# Interface mutations in a minibinder designed against NusG

## The starting design

The target was the transcription termination/antitermination protein NusG.

Target sequence: MYKSYKKRWYVLQAFSGFEGRIAQSIREHVKLKKMEKLFGEVMVPSEEVIEIKAGQRKKSEYKFFPGYVLIQMIMNESSWHLVRSIPRVLGFIGGTPDRPLPITDQEVNTIINKLKQVGDKPRPKTLFEPGETVRVNDGPFSDFNGIVEEVDYEKNRLKVSVSIFGRSTPVELDFSQVKKN

Starting minibinder: SPSPRERRRAAAEVLRRYRRFALDFADYIRRRAGGGSEEVEYRISNFMSISLLIARIIIRAILRQ

The two are predicted to dock like this:
């Protein structure tokens, strides 16, 4: 078995759709078995998407590549067995099944840095009024038009009725996520 | 233990999966767009770039011994 004396990043193959549950289960088992010193971050690279369905707001995630989990850990027999014991974990990627090879910190840092990139656009100081038409310019509803129903100047949020495929759907948005038409 | 040929086949499968996921995401975002195609294409390009980066990392891991 490949042994590491420093925390390194590894790729886990997992059943698609279970990546978040696996990440949480790893964190829980690490605490239960008191192995926190052997583990670091567990990452499932994803983009958060707010979906509006039937007038209800729902947060969901779009994984950039389903079926894989990135994990930072010191590799030894005990940490390896903990991870392999988690349901729906198929195994480590790279090297041999009993000698997984880590990925580089540079490769992971490139992912992390790309995920931190925010498409911040300077937000003009603009008052919004109920009844005003706006365009959504950020988030999963980008490029849809809507009508402002309520304005919350304390929290800088809008309640916008967004037209999606011929249906109006109420969406709560930040001032930065909309533009006046 | 996987042979070099098996590793190359697994790597090719990762690339096929990347293409499928990238196309599915692009279709999803374009269907929801009501205007502003430059912003839509920027978001699609960013997603595809990150997905490809992850795919490349996985492929390198598969091909390493």
């Amino acid at each position: 078995m490949y042994k590491s004396y420093k925390k390194r990043w590894y790729v886990l193959q997992a059943f698609s759709g279970f990546e978040g549950r696996i990440a949480q289960s790893i964190r829980e088992h690490v605490k239960l078995k008191k192995m926190e010193k052997l583990f670091g971050e567990v990452m499932v690279p994803s983009e958060e998407v707010i979906e509006i369905k039937a007038g209800q707001r729902k947060k969901s995630e779009y994984k950039f590549f389903p079926g894989y989990v990135l994990i930072q850990m010191i590799m030894n027999e005990s940490s390896w067995h903990l991870v392999r014991s988690i349901p729906r974990v198929l195994g480590f990627i790279g090297g041999t099944p009993d000698r997984p090879l880590p990925i580089t910190d540079q490769e992971v840092n490139t992912i992390i840095n790309k995920l931190k990139q925010v498409g911040d656009k300077p937000r003009p100081k603009t008052l919004f009024e109920p009844g005003e038409t706006v365009r959504v310019n950020d988030g999963p509803f980008s490029d849809f038009n809507g009508i402002v129903e309520e304005v919350d100047y304390e929290k800088n949020r809008l309640k916008v009725s967004v037209s999606i495929f011929g249906r109006s759907t109420p969406v709560e948005l930040d001032f930065s996520q909309v533009k006046k038409n | 233990s996987p042979s070099p040929r098996e590793r190359r086949r697994a790597a090719a499968e990762v690339l096929r999966r990347y293409r499928r996921f990238a196309l599915d995401f692009a279709d999803y975002i374009r269907r929801r767009a009501g205007g502003g195609s430059e912003e839509v294409e920027y978001r699609i390009s960013n997603f595809m770039s990150i997905s490809l980066l992850i795919a490349r990392i996985i492929i390198r891991a598969i091909l390493r011994q």

All structures were computed rather than measured, as was every verdict on whether a mutation strengthened, weakened or maintained binding.

The 65-residue binder lay with two helices against a target loop containing Phe64, Phe65 and Pro66. From helix 1, Val14, Arg17 and Phe21 covered target Phe65 and Pro66, while Phe25 and Tyr28 rested on target Tyr62. From helix 2, Phe47 met target Tyr62 and Phe64, and Ser51 hydrogen-bonded to the Phe64 backbone. Binder Ile50, Leu53, Ile54, Ile57 and Ile58 formed a hydrophobic ridge between that loop and the target helix bearing Ile111 and Lys114. Binder Arg60 and Arg64 made salt bridges with target Glu107.

Each candidate was built on the best design so far, called the parent, and compared with it. Mutations always refer to binder residues.

## The connecting loop and the Tyr62 patch

Gly34Ala altered a residue between the binder's helices that had no persistent target contact. Judged against the parent, it conferred improved binding in the prediction, and this candidate became the parent. Ala34 made no lasting contact in this model either, though binder Arg64 traded target Glu107 for a hydrogen bond to the Pro102 backbone. The contacts did not explain the gain; alanine may have restrained a loop that glycine left flexible.

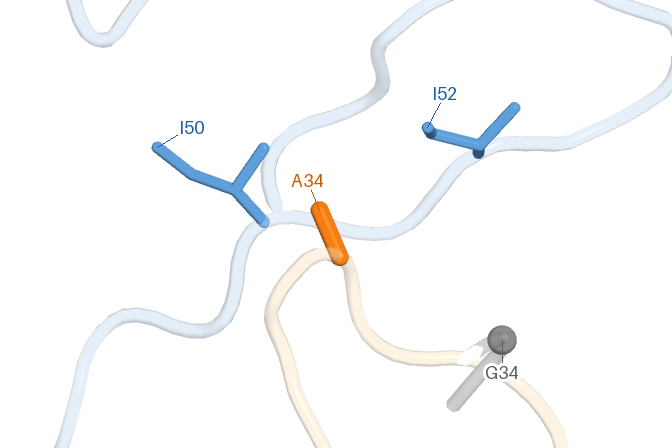
Gly34Ala near target Ile50 and Ile52, with the old binder overlaid on the new pose, the old side chain gray, the new one orange and target residues blue. Throughout, dashed lines are the polar contacts of just the one model drawn; a bond that most other predictions lack is treated as absent in the text.

Phe25Tyr and Tyr28Arg were introduced together. Both original rings lay against target Tyr62, and in the parent's model Tyr28 also touched Val49 and hydrogen-bonded to Glu51. The pair yielded a binder predicted to grip the target more firmly, and both were carried forward. Tyr25 stayed on Tyr62 and added a hydrogen bond to target Glu47, whereas Arg28 kept only the Tyr62 contact. Binder Arg17 also gained a hydrogen bond to target Tyr68. The added hydroxyl at position 25 was a plausible contributor, but neither mutation was tested alone.

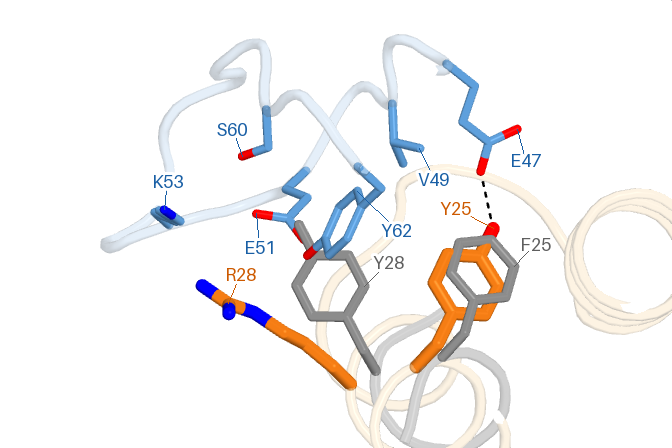
Phe25Tyr and Tyr28Arg with target Glu47, Val49, Glu51 and Tyr62.

## Along the helices and at the N-terminus

Ile57Ala shortened a helix 2 side chain that lay against target Ile103, Glu107 and Ile111. Its computed effect on binding was essentially nil, and the parent was kept. Ala57 still reached Ile103 and Glu107 but lost Ile111, while binder Ile58 picked up target Val11. The rest of the ridge may have compensated for the smaller residue.

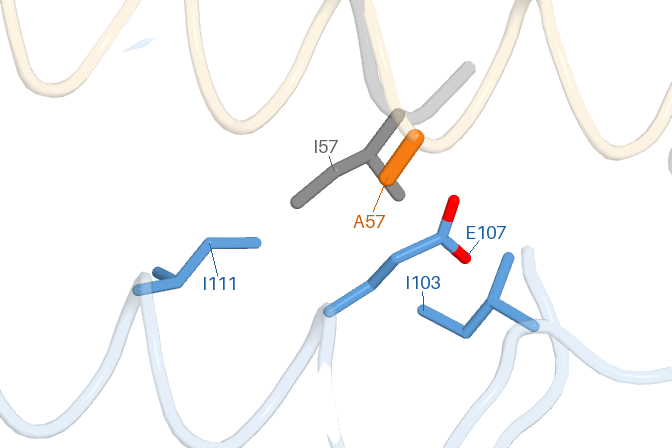
Ile57Ala with target Ile103, Glu107 and Ile111.

Leu23Ala changed a helix 1 residue with no regular target contact. It was predicted to preserve affinity and was not adopted. Ala23 also stayed clear of the target, and alanine suits a helix, so the interface probably went undisturbed.

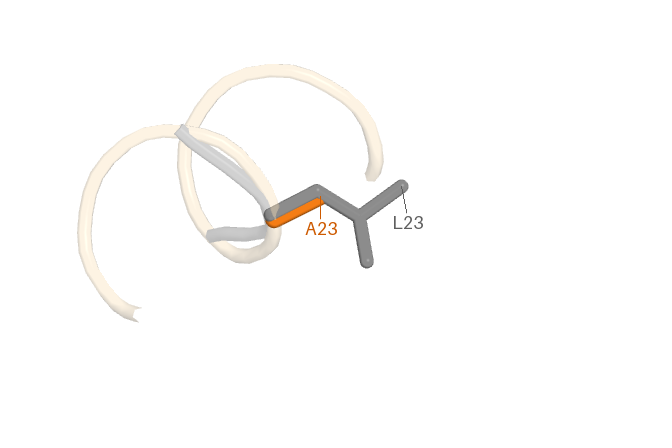
Leu23Ala, with no target residue near enough to be drawn.

Ser1Pro replaced the binder's first residue, which rested on target Thr96. It conferred no appreciable change in modelled binding, and the parent stood. Pro1 only grazed Thr96, suggesting that this terminal contact contributed little.

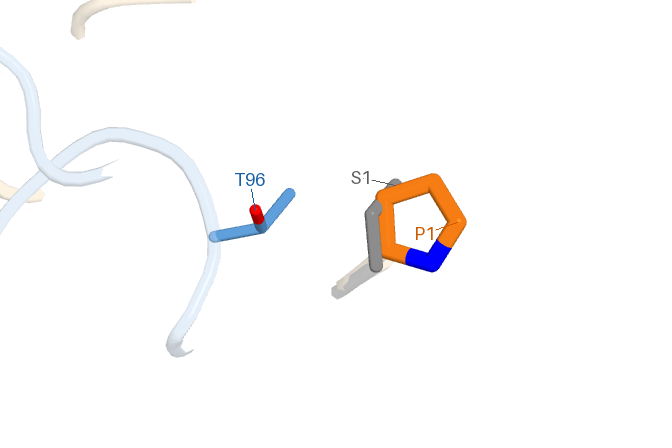
Ser1Pro beside target Thr96, with the old binder overlaid on the new pose.

## Around target Phe64 and Phe65

Phe47Met exchanged a ring that sat against target Glu47, Tyr62, Lys63 and Phe64. The resulting binder was predicted to grip the target far less firmly and was discarded. Met47 retained these partners except Lys63, and binder Phe21 lost contact with target Phe65. So large a penalty suggested that hydrophobicity alone was insufficient: a flexible methionine probably could not reproduce the fit of a rigid, flat ring among the target's aromatics.

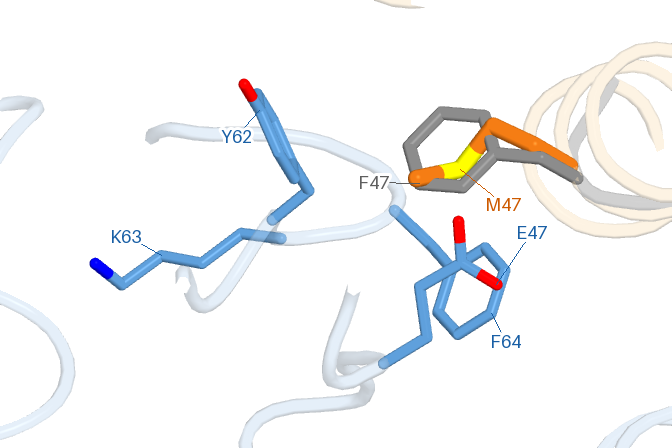
Phe47Met with target Glu47, Tyr62, Lys63 and Phe64, the old binder overlaid on the new pose.

Ser51Asn was combined with Ile57Ala. Ser51 hydrogen-bonded to the backbone of target Phe64, and Ile57 lay on Ile103, Glu107 and Ile111. The pair's predicted effect was to reduce binding, so it was dropped. Asn51 kept the hydrogen bond, but Ala57 contacted only Glu107, and binder Phe47 lost target Glu47 and Tyr62. Because Ile57Ala alone had been neutral, suspicion fell on Asn51, whose extra bulk may have disturbed the neighbouring packing, although a joint effect remained possible.

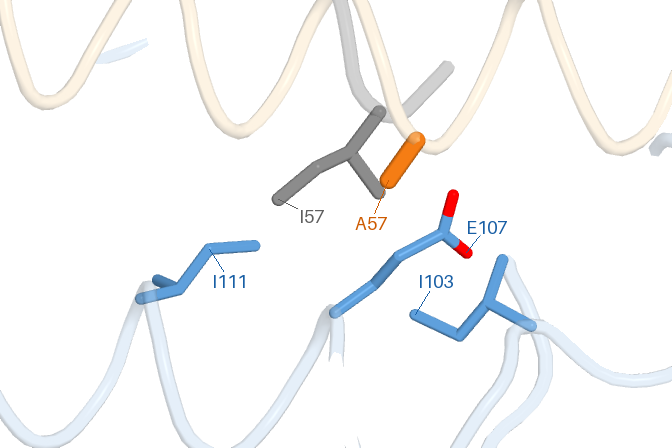
The Ile57Ala mutation of this candidate, with target Ile103, Glu107 and Ile111.

Val14Asp placed a charge where valine had rested on target Phe65. It was predicted to reduce affinity and was not retained. Asp14 hydrogen-bonded to target Tyr68, but both it and binder Phe21 lost contact with Phe65. The new bond probably could not repay the lost nonpolar cover and the cost of stripping water from a carboxylate.

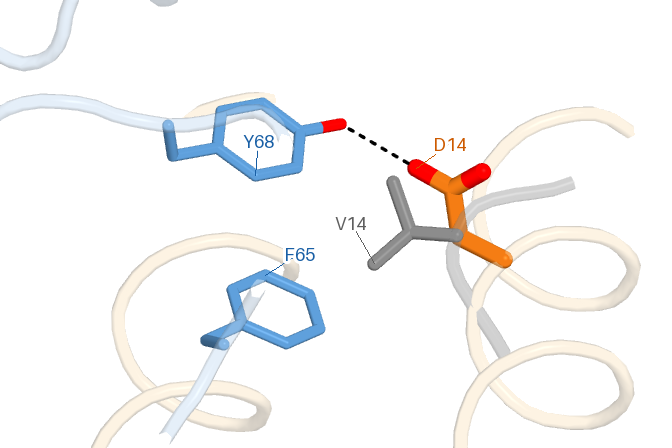
Val14Asp with target Phe65 and Tyr68.

Arg17Lys was paired with Ser49Leu. Arg17 hydrogen-bonded to target Tyr68 and the Pro66 backbone, while Ser49 only brushed target Lys114. Together they conferred diminished binding in the prediction, and the parent was kept. Lys17 held the Pro66 bond and lay on Phe65 but lost Tyr68; Leu49 settled against Lys114. Binder Phe21, Arg28 and Ile29 also lost contacts. Lysine may have been less able than arginine to bridge separate partners, but the two mutations could not be disentangled.

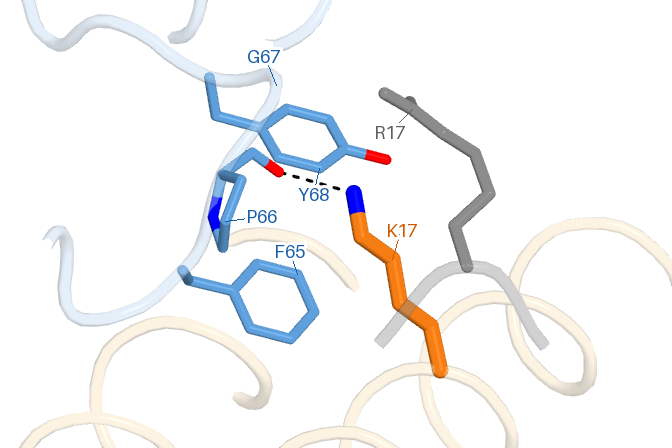
Arg17Lys with target Phe65, Pro66, Gly67 and Tyr68.

## The Val49–Lys53 strand and the helix 2 face

Ala33Met and Arg60Asn affected separate sites. Ala33 skimmed target Val49, Ile50 and Glu51, and Arg60 formed a salt bridge with target Glu107. The pair yielded a binder expected to grip about as firmly as the parent, which remained in place. Met33 lay against Val49, while Asn60 gave up the salt bridge. Either both changes mattered little or a gain offset a loss.

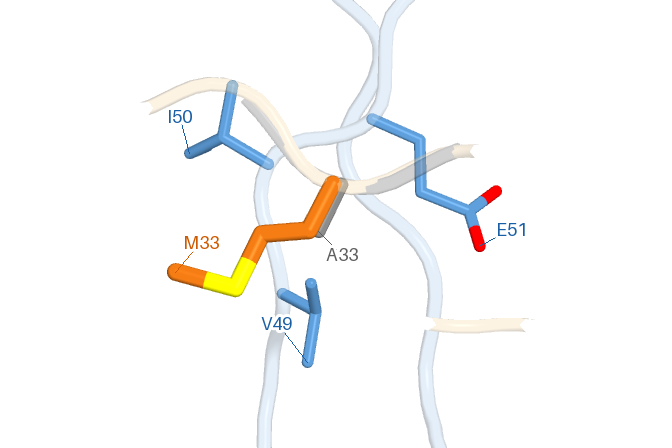
Ala33Met with target Val49, Ile50 and Glu51, the old binder overlaid on the new pose.

Arg28Lys kept the charge of a side chain that leaned on target Tyr62. It did essentially nothing to predicted binding and was not carried forward. Lys28 scarcely reached Tyr62, implying that the arginine's contact was dispensable.

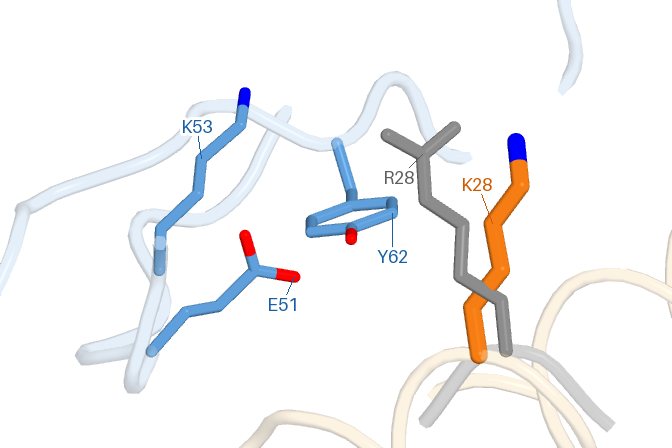
Arg28Lys with target Glu51, Lys53 and Tyr62.

Ala33Gln accompanied Ile50Leu. Ala33 lay at the edge of the target's Val49–Glu51 stretch, and binder Ile50 nestled against target Phe64, Lys114 and Leu115. The pair was predicted to reduce affinity and was set aside. Both new residues kept the same neighbours, yet binder Phe21, Arg28 and Ile29 lost target Phe65, Tyr62 and Val49, respectively. Leucine's different branching might have shifted how the helices sat, but the local contacts did not explain the result, and Gln33 could not be ruled out.

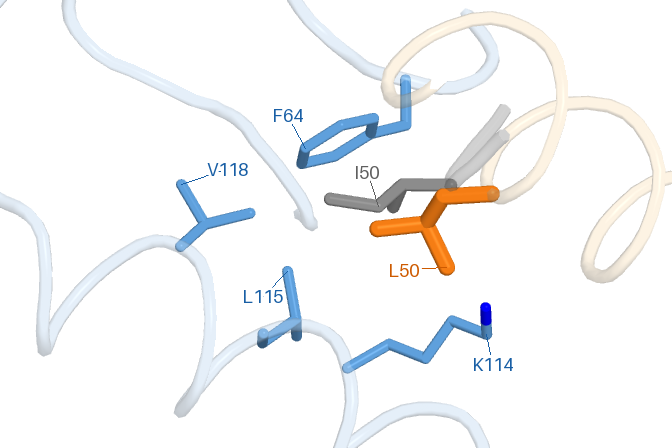
Ile50Leu with target Phe64, Lys114, Leu115 and Val118.

Arg32Glu and Asn46Asp introduced two acidic residues. Arg32 lay on target Glu51 and shared a backbone-to-backbone hydrogen bond with Ile52, while its charge sat close to the like charge of Lys53. Asn46 only grazed target Val118. The pair conferred greatly diminished binding in the prediction and was discarded. Glu32 lost the strand contacts and merely brushed target Tyr62, while Asp46 brushed target Arg123. Binder Ile29 lost its packing, and Ala34 lost a backbone bond to target Ile50 seen in the parent. Repulsion between Glu32 and target Glu51 may have released this edge, although Asp46 could also have contributed.

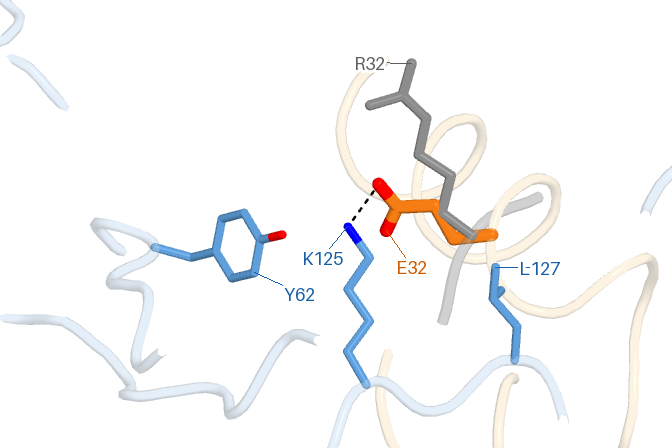
Arg32Glu with target Tyr62, Lys125 and Leu127, the old binder overlaid on the new pose.

Arg28Val put a short, uncharged residue in place of the arginine on target Tyr62. This yielded a binder predicted to grip just as firmly, so the parent was retained. Val28 still touched Tyr62. Together with the lysine variant, this suggested that position 28 required neither length nor positive charge.

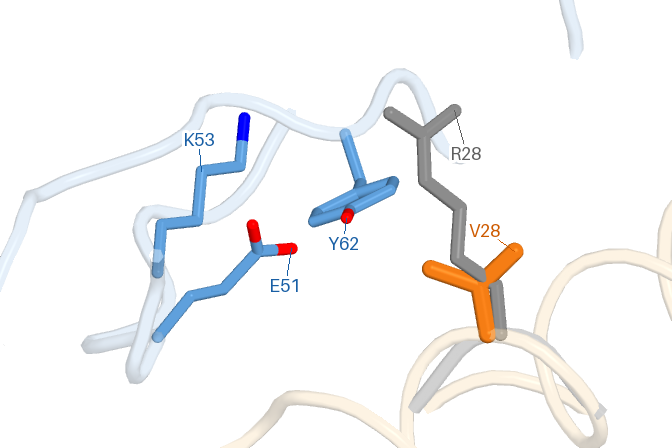
Arg28Val with target Glu51, Lys53 and Tyr62.

Ala61Val and Gln65Phe enlarged two C-terminal residues, which had only light contact with target Ile93 and Leu101, respectively, among other neighbours. Their effect on modelled binding was negligible, and neither was kept. Val61 lay against Ile93 and Leu101, and Phe65 of the binder reached target Thr96. However, binder Arg64 lost its salt bridge and Phe21 lost target Phe64, which may have cancelled any benefit.

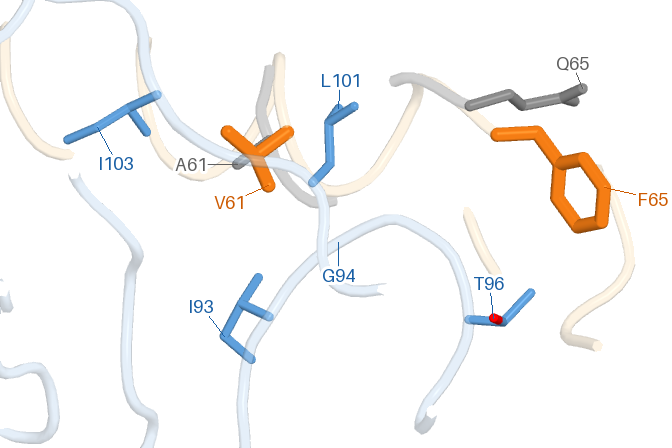
Ala61Val and Gln65Phe with target Ile93, Gly94, Thr96, Leu101 and Ile103.

Arg32Tyr replaced the arginine that lay on target Glu51, bonded through its backbone to Ile52 and approached Lys53. It was predicted to enhance affinity, and this candidate became the parent. Tyr32 preserved the backbone bond and lay against both Glu51 and Lys53. A neutral ring could plausibly cover these oppositely charged residues without repelling either, whereas arginine and glutamate each faced a like charge.

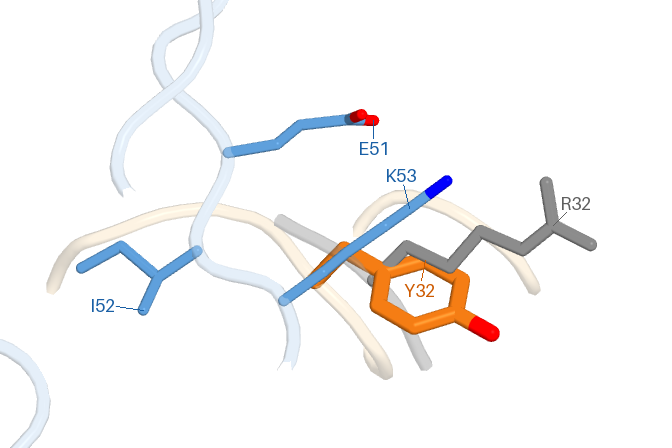
Arg32Tyr with target Glu51, Ile52 and Lys53.

## The resulting interface

The best design carried Phe25Tyr, Tyr28Arg, Arg32Tyr and Gly34Ala. It was predicted to bind far better than the starting design, and its interface was modelled with confidence.

Final sequence: SPSPRERRRAAAEVLRRYRRFALDYADRIRRYAAGGSEEVEYRISNFMSISLLIARIIIRAILRQ

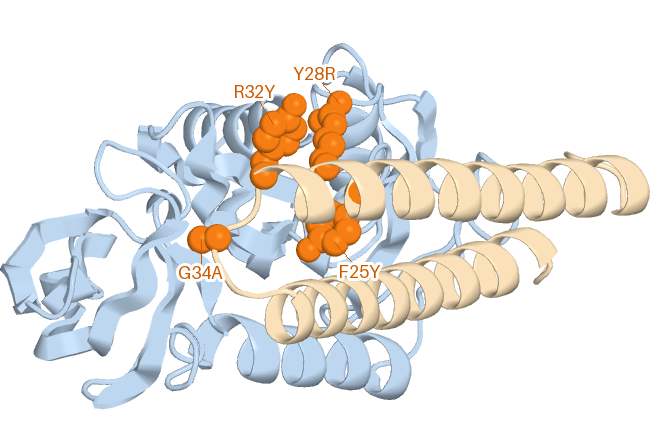
The final complex, with the target pale blue, the binder pale orange and side chains that differ from the start shown as orange spheres.

The predictions favored close nonpolar packing around target Tyr62–Pro66. This called for an aromatic ring at binder position 47 and a hydrophobic residue at 14, supported by Phe21 and the Ile50, Leu53, Ile54 and Ile58 ridge, most of which went untested. Small Ser51 and bridging Arg17 supplied hydrogen bonds to the target backbone, and Tyr25 linked target Tyr62 with Glu47, though evidence for these three came from paired mutations.

Along the target's Val49–Lys53 strand, the predictions favored a neutral aromatic at binder position 32 and alanine over glycine at 34, both backbone-bonded to the strand in the final model. Positions 1, 23, 28 and 57 tolerated the substitutions tried, and added C-terminal bulk brought no net gain.

The predictions disfavored methionine at 47, aspartate at 14 and, especially, the acidic pair at 32 and 46. Even the conservative Ile50Leu and Arg17Lys appeared in candidates with weaker predicted binding, so retaining the original side chains there was the better-supported choice.